# Nanobody design against a cyanobacterial toxin

The target is a toxin from Cyanophyceae: MSKEHRNVKLTLQAEEEFLEIYLYGKENWGKERAELFIIALYERFRLLCNNPEIGRKRDEFYPGCRSWIFENYVIFYQIKDTELEIIGVIHGSKDINLSR

The starting nanobody, numbered sequentially along its chain: QVQLQESGGGLVQPGGSLRLSCAASGRGFIFYTMGWFRQAPGKGREFVASIQPLGSPKDYTDSVKGRFTISRDNAKNTMYLQMNNLKPEDTATYYCARDQDVLRGGPAEDYDHWGQGTQVTVSS

A model of the two together, with the target as the first chain:
């Protein structure tokens, strides 16, 4: 049985959160380290694509929502037929608000 | 949500240069792979170049390596294709496109947003 590669898509909220993470990192660590951190996040998404059910079920936030901890962030995502949809990437110290 | 608009095409003599621009509307431009494709009359759409998120890595089809340079200005949500030493075989409609996958570029069918195209004609 061939397992099709899932595309990784971002919601608008996840896009905004990525931008915030990148801008914060640029200001505090410099451009190179900020870019490396975003690349590390992308590699975590690849891991989740290969094993999407390893994330903790979080249906209290979104039907079908799962989460995975990476560094000081929690990745929230949903498994779909042809894609892994990243719903949010939220710092563990912040209140969780997932919409859209 | 994302709309793409190419500009910068035109008529140029062999050996000349053009710079194509692709203006993107919408948020999150910097986190997606962007690509340039071209289509000559009677032919299918051909991959030309792609640029992954954050500006690197870049990829090019063999026939344009060393002559074309893809770049992006994430502050302006704009991608560019600098085309030098143009040849008649570069004549085509050039399209910019955004890959639906944030991790890597792929074939044309992986691209989910396309511009209208800009004509490049190289002739004496």
């Amino acid at each position: 049985m061939s397992k099709e590669h899932r595309n990784v898509k971002l919601t608008l909220q996840a896009e905004e959160e990525f931008l915030e993470i990148y801008l914060y990192g640029k200001e505090n660590w410099g451009k190179e380290r900020a870019e490396l951190f975003i690349i590390a996040l992308y590699e975590r998404f690849r891991l989740l694509c290969n094993n999407p059910e390893i994330g903790r079920k979080r249906d209290e936030f979104y039907p079908g929502c799962r989460s995975w901890i990476f560094e000081n962030y929690v990745i929230f995502y949903q498994i779909k037929d042809t894609e892994l949809e990243i719903i949010g990437v939220i710092h563990g110290s912040k209140d969780i608000n997932l919409s859209r | 949500q994302v709309q793409l608009q190419e500009s910068g095409g035109g008529l140029v003599q062999p050996g000349g240069s053009l710079r194509l621009s692709c203006a993107a509307s919408g948020r999150g431009f910097i986190f997606y792979t962007m690509g340039w494709f071209r289509q000559a009359p009677g032919k299918g759409r051909e991959f030309v170049a792609s640029i992954q998120p954050l500006g690197s890595p870049k990829d090019y089809t063999d026939s344009v390596k060393g002559r074309f340079t893809i770049s992006r200005d994430n502050a302006k949500n704009t991608m560019y294709l600098q085309m030098n030493n143009l040849k008649p075989e570069d004549t085509a409609t050039y399209y910019c496109a955004r890959d639906q996958d944030v991790l890597r570029g792929g074939p044309a069918e992986d691209y989910d947003h396309w511009g209208q195209g800009t004509q490049v004609t190289v002739s004496s």

All structures and outcomes here come from computation, and none is measured in an experiment.

## CDR3 and the target's N-terminal segment

The first variant changes arginine 104 to glycine in the binder's CDR3, and is predicted to be strongly advantageous. Arg104 has no stable contact with the target, and Gly104 only grazes target His5. The gains appear nearby, where binder Asp101 forms a salt bridge with target Lys3, binder Val102 packs against target Tyr42, and binder Leu103 reaches target His5. Removing a long, positive side chain may let the loop settle against this basic region. The variant becomes the template, the design on which further mutations are made.

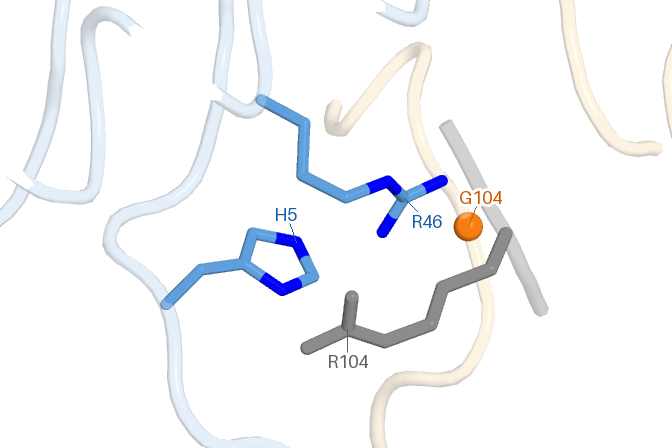
Arginine 104 to glycine beside target His5 and Arg46, with the old side chain gray, the new one orange and target residues blue. The close-ups each come from a single predicted structure, whose polar contacts are dashed; the description keeps to bonds found in a majority of the models.

Changing aspartate 101 to glutamate and aspartate 110 to phenylalanine, both in CDR3, is expected to reduce affinity sharply. In the template, both aspartates form salt bridges with target Lys3. Binder Asp101 also hydrogen bonds to the target's His5 and Val8 backbone, and binder Asp110 to target Asn7. The variant cannot be placed on the target with confidence. Lengthening one acid and removing the other plausibly disrupts this polar network, though their effects cannot be separated.

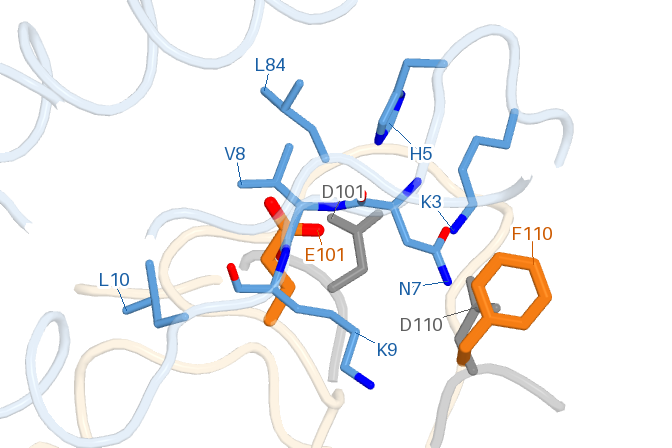
Aspartate 101 to glutamate and aspartate 110 to phenylalanine, laid onto the template's pose near target Lys3, His5, Asn7 and Val8.

## CDR1 and the helical face

Mutating isoleucine 30 to arginine in CDR1 is predicted to be damaging. Ile30 packs against Tyr22 on a target helix, whereas Arg30 lies against target Leu19 and the binder shifts. Some contacts form elsewhere, but binder Phe31 loses target Tyr22 and Ile38, and binder Tyr32 stops packing on target Glu15. A compact hydrophobic side chain seems to suit this spot better than a long, charged one.

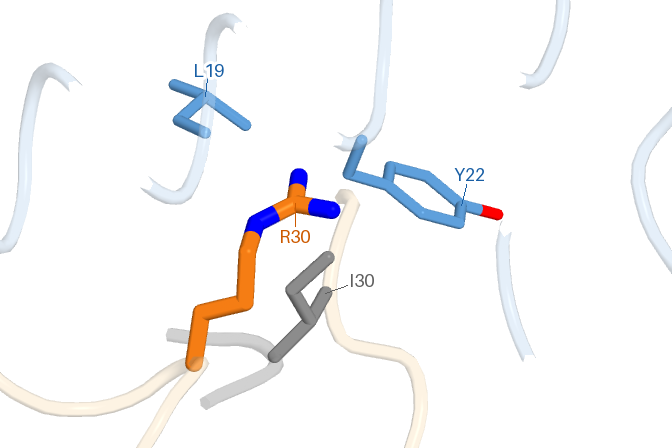
Isoleucine 30 to arginine, with target Leu19 and Tyr22.

Next door, phenylalanine 31 to tyrosine is expected to reduce affinity. Binder Phe31 sits among the target's Phe18, Leu19, Tyr22 and Ile38, while its backbone hydrogen bonds to target Tyr42. Tyrosine keeps that bond and adds one to the backbone of target Leu19, but no longer packs against Tyr22 or Ile38. The bond from binder Asp110 to target Asn7 also disappears. The extra hydroxyl probably fits poorly in this hydrophobic pocket.

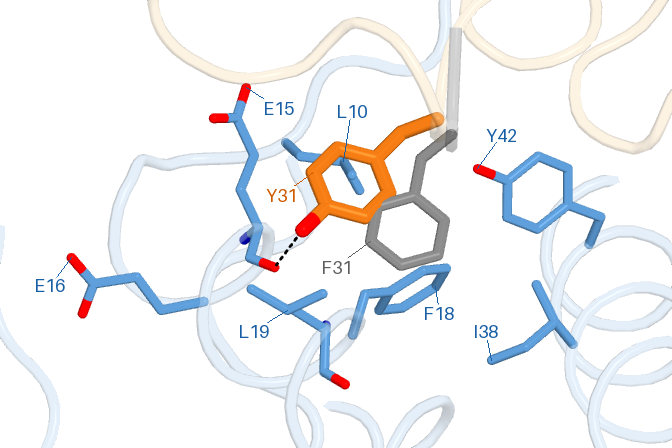
Phenylalanine 31 to tyrosine, among target residues including Phe18, Leu19, Ile38 and Tyr42.

## Around the edges and across the loops

A variant combining aspartate 59 to isoleucine in CDR2 with proline 107 to alanine in CDR3 is predicted to be damaging. Binder Asp59 only brushes target Met1, and Ile59 has no steady partner. Neither does position 107, before or after. The contacts do not explain the result, although losing a proline could loosen the loop.

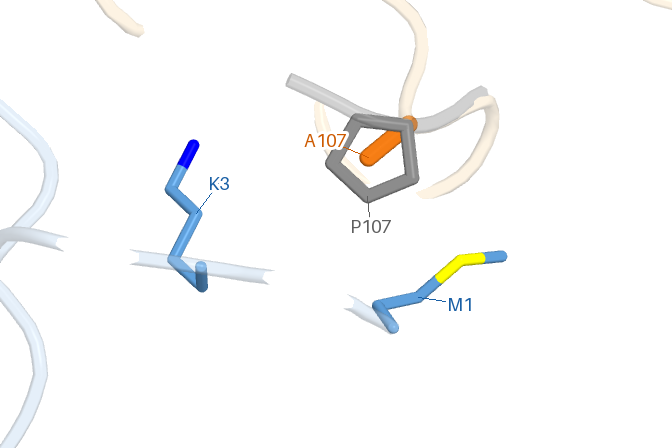
Proline 107 to alanine, with target Met1 and Lys3.

With arginine 27 to tyrosine in CDR1 and glycine 104 to serine in CDR3, the expected affinity falls steeply. Tyr27 packs on target Leu19 just as Arg27 does, while Ser104 gives up the faint contact with target His5. Elsewhere, binder Phe31 loses target Tyr22, and binder Asp101 loses its hydrogen bonds to the target's His5 and Val8. CDR3 may need a backbone conformation that glycine adopts more easily than serine or arginine, but the mutation at 27 could also be responsible.

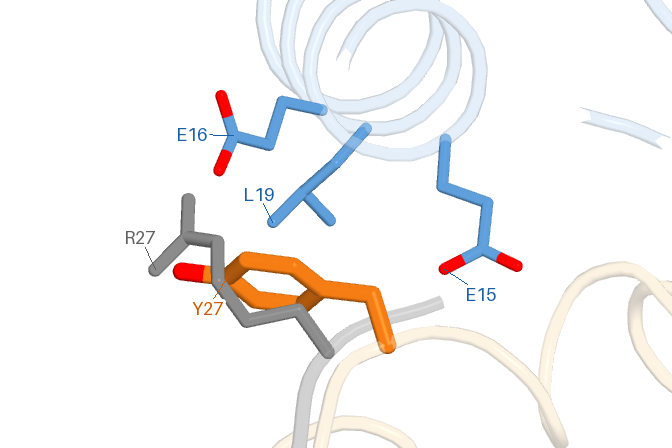
Arginine 27 to tyrosine, with target Glu15, Glu16 and Leu19.

Pairing tyrosine 32 to phenylalanine in CDR1 with aspartate 101 to glutamate in CDR3 is predicted to be severely damaging. Binder Tyr32 packs against target Glu15 and hydrogen bonds to it, using a hydroxyl that phenylalanine lacks. Glutamate, meanwhile, pushes the charge at 101 one carbon farther out. No reliable pose emerges. Both variants containing Glu101 end this way, which casts suspicion on it, but it is never tested alone.

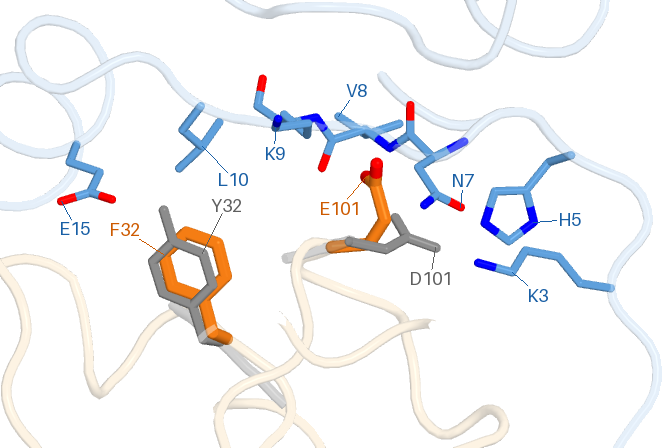
Tyrosine 32 to phenylalanine and aspartate 101 to glutamate, laid onto the template's pose near target Lys3, His5, Val8 and Glu15.

In CDR2, proline 53 to isoleucine together with aspartate 59 to asparagine is predicted to be tolerated, with no clear change. Ile53 takes over the proline's packing against target Tyr42, and Asn59 drops the marginal contact with target Met1. Binder Leu103 gains target Phe45 while binder Phe31 loses target Ile38, perhaps an even trade. The template stays as it is.

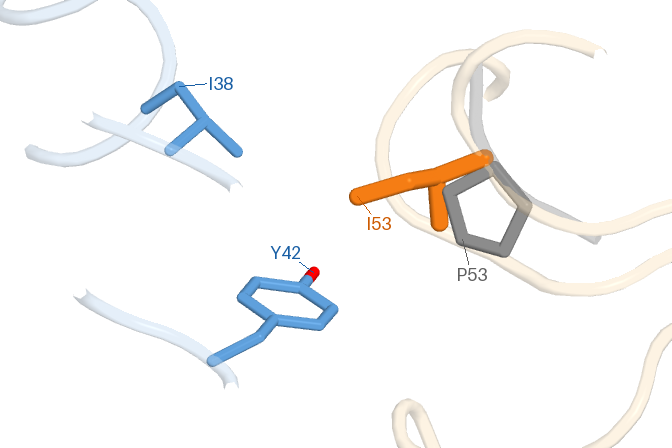
Proline 53 to isoleucine, with target Ile38 and Tyr42.

## The Glu15 to Leu19 patch and Asn7

Glycine 28 to tyrosine, in CDR1, is expected to enhance affinity. Gly28 has no steady contact, whereas Tyr28 packs against the target's Glu15 and Leu19 and hydrogen bonds to its Glu16. Tyrosine suits such a mixed surface, offering a ring for the nonpolar atoms and a hydroxyl for the acid. This apparently outweighs the loss of contacts from binder Asp101 and Leu103 to target His5. The variant, carrying Tyr28 and Gly104, is the new template.

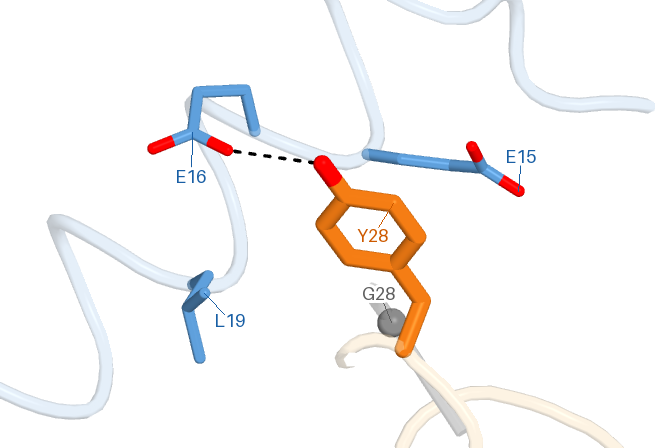
Glycine 28 to tyrosine, with target Glu15, Glu16 and Leu19.

Changing tyrosine 28 to arginine along with aspartate 110 to glutamate is predicted to be highly damaging. Although the target is acidic here, Arg28 only skims its Glu15, and the tyrosine's packing and hydrogen bond are gone. Binder Arg27 also loses the salt bridge it makes with target Glu16 in this template. Since Glu110 keeps the hydrogen bond to target Asn7, position 28 is the likelier cause, though this is not isolated.

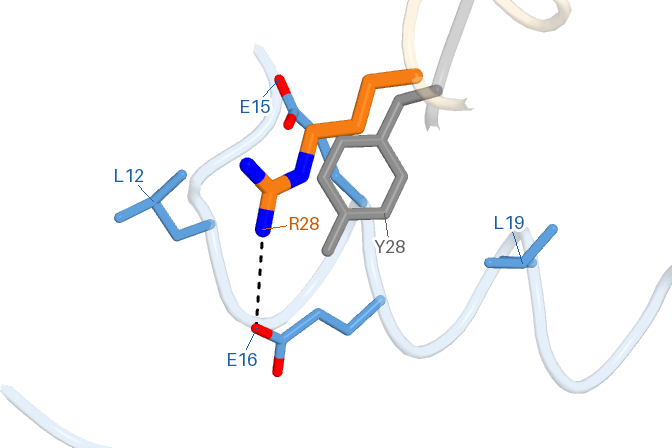
Tyrosine 28 to arginine, with target Leu12, Glu15, Glu16 and Leu19.

On its own, aspartate 110 to glutamine is predicted to be tolerated, leaving the design about level with the template. Gln110 hydrogen bonds to target Asn7 as the aspartate does, which suggests that a polar group can serve here without a negative charge. The template keeps Asp110.

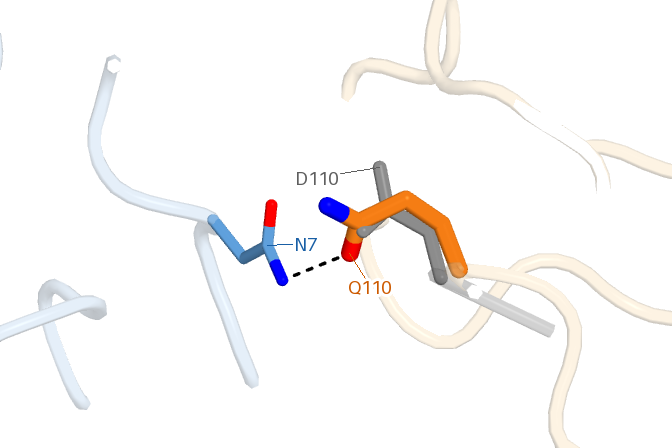
Aspartate 110 to glutamine, with target Asn7.

Replacing tyrosine 28 with leucine is expected to reduce affinity. Leu28 still packs against the target's Glu15 and Leu19 but cannot hydrogen bond to its Glu16. Hydrophobic contact alone thus seems insufficient to match tyrosine, whose advantage may lie in the hydroxyl, the ring shape or both.

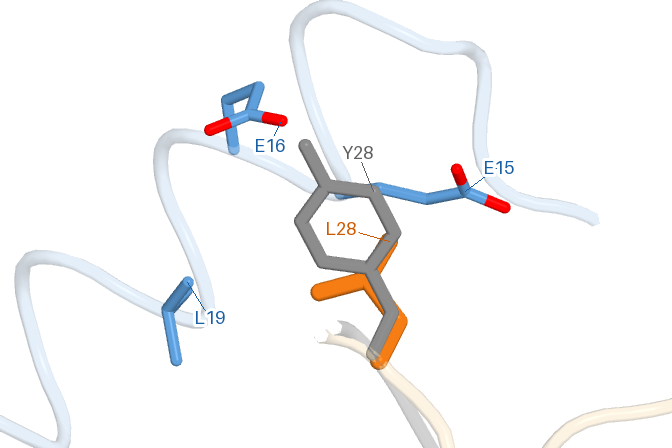
Tyrosine 28 to leucine, with target Glu15, Glu16 and Leu19.

## The Glu35 to Arg46 helix and its neighbors

Proline 53 to tryptophan in CDR2, combined with glutamine 100 to valine in CDR3, is predicted to be damaging. Trp53 extends the packing from target Tyr42 to Glu35 and Ile38 on the same helix, but binder Leu54 loses its own contact with Ile38. Val100 packs on target Lys9, in place of the glutamine's glancing contacts. Tryptophan may crowd its neighbor in a way the smaller isoleucine does not, although valine could share the blame.

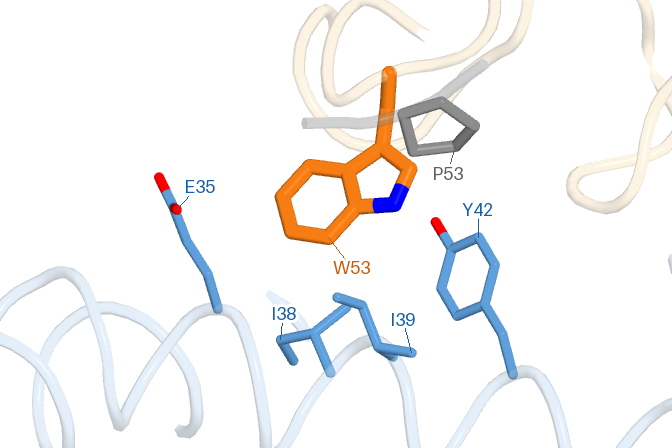
Proline 53 to tryptophan, with target Glu35, Ile38, Ile39 and Tyr42.

For leucine 54 to tryptophan in CDR2, the expectation is a large reduction in affinity. Binder Leu54 rests against the target's Glu35, Ile38 and Ile39, and with Trp54 the complex has no confidently modelled arrangement. The double ring may be too large for this patch of helix.

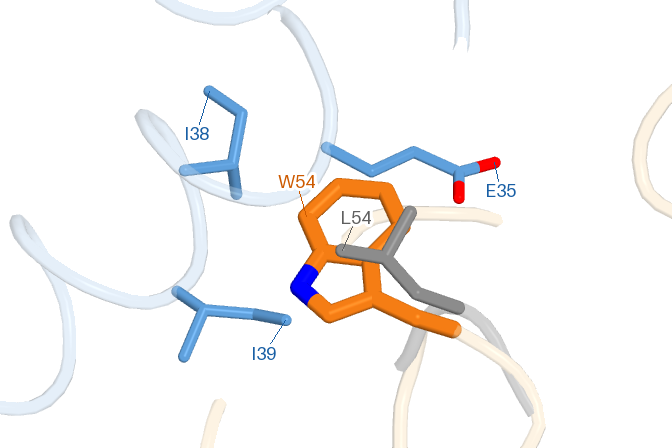
Leucine 54 to tryptophan, laid onto the template's pose beside target Glu35, Ile38 and Ile39.

Back in CDR1, arginine 27 to threonine is predicted to be damaging. Arg27 forms a salt bridge with target Glu16 and packs on target Leu19, and the short Thr27 trades both for a hydrogen bond to target Glu15. Binder Tyr28 gains a backbone bond to Glu15 but loses its bond to Glu16. Contacts with target His5 return, evidently without compensating. Arginine's reach and charge appear to suit this acidic edge.

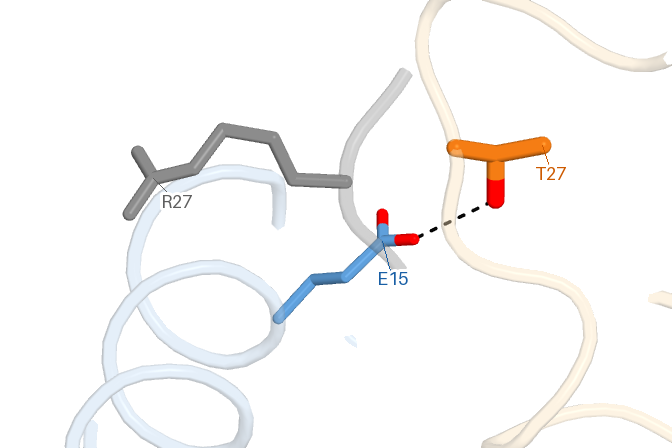
Arginine 27 to threonine beside target Glu15, with the old binder laid onto the new pose.

Leucine 103 to tyrosine, in CDR3, is expected to reduce affinity greatly. Both side chains pack against the target's Val8, Tyr42 and Arg46, and tyrosine even adds hydrogen bonds to the backbone of the latter two. The only loss is the bond from binder Asp110 to target Asn7, so the contacts hardly account for the size of the drop. The larger ring may strain the fit between the target's strand and helix.

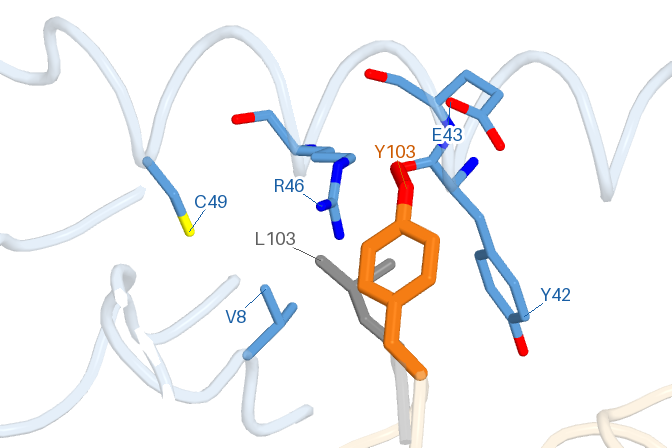
Leucine 103 to tyrosine, among target residues including Val8, Tyr42 and Arg46.

Leucine 54 to phenylalanine in CDR2, together with glutamine 100 to arginine in CDR3, is predicted to be advantageous. Phe54 retains the packing against the target's Glu35, Ile38 and Ile39, while Arg100, like the glutamine, only skirts its Asn7, Val8 and Lys9. A single ring may cover the helix more fully than leucine without the bulk of tryptophan. The contacts change little, however, and neither mutation can be credited alone. Both are carried forward.

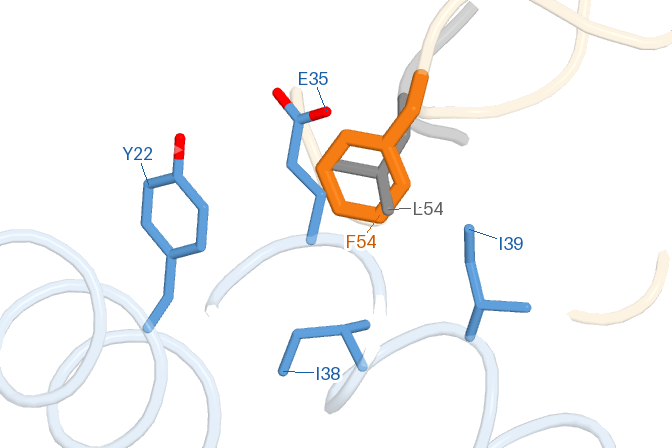
Leucine 54 to phenylalanine, with target Tyr22, Glu35, Ile38 and Ile39.

## What the target asks of a binder

The best design carries Tyr28, Phe54, Arg100 and Gly104. Its interface is modelled with confidence, and it is expected to bind far better than the starting nanobody.

Its sequence is: QVQLQESGGGLVQPGGSLRLSCAASGRYFIFYTMGWFRQAPGKGREFVASIQPFGSPKDYTDSVKGRFTISRDNAKNTMYLQMNNLKPEDTATYYCARDRDVLGGGPAEDYDHWGQGTQVTVSS

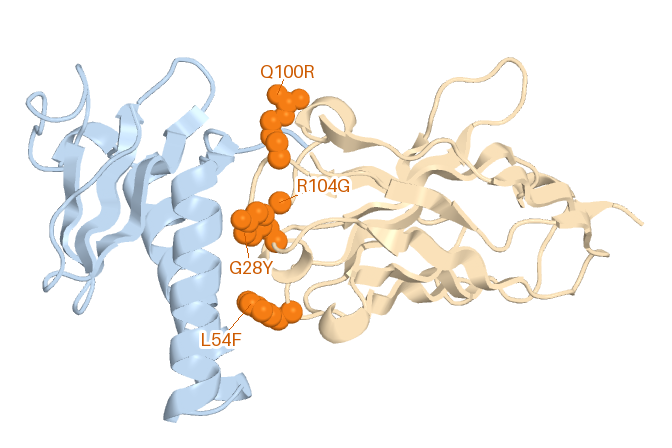
The whole complex, with the target pale blue, the binder pale orange and side chains that differ from the start as orange spheres.

At the target's acidic Glu15 and Glu16, the predictions favor basic and hydrogen-bonding partners: binder Arg27 and Tyr28, accompanied by Tyr32 and by Arg98, which forms a salt bridge with Glu15. On the hydrophobic face around target Phe18, Leu19, Tyr22 and Ile38, they favor nonpolar side chains, binder Ile30 and Phe31. Against target Ile38 and Ile39, leucine or phenylalanine serves at binder position 54.

Along the target's strand, binder Asp101 and Val102 hydrogen bond to the backbone of Val8, and binder Leu103 fits between that strand and the helix. The predictions favor keeping these, with glycine at 104 and a polar side chain at 110 for target Asn7.

They argue against arginine at binder position 30, threonine at 27, leucine at 28, tryptophan at 54 and tyrosine at 31 or 103. Glutamate at 101 and arginine at 28 are suspect, though seen only alongside other mutations. In these models, an extra hydrogen bond does not help when it appears to come at the cost of a good fit.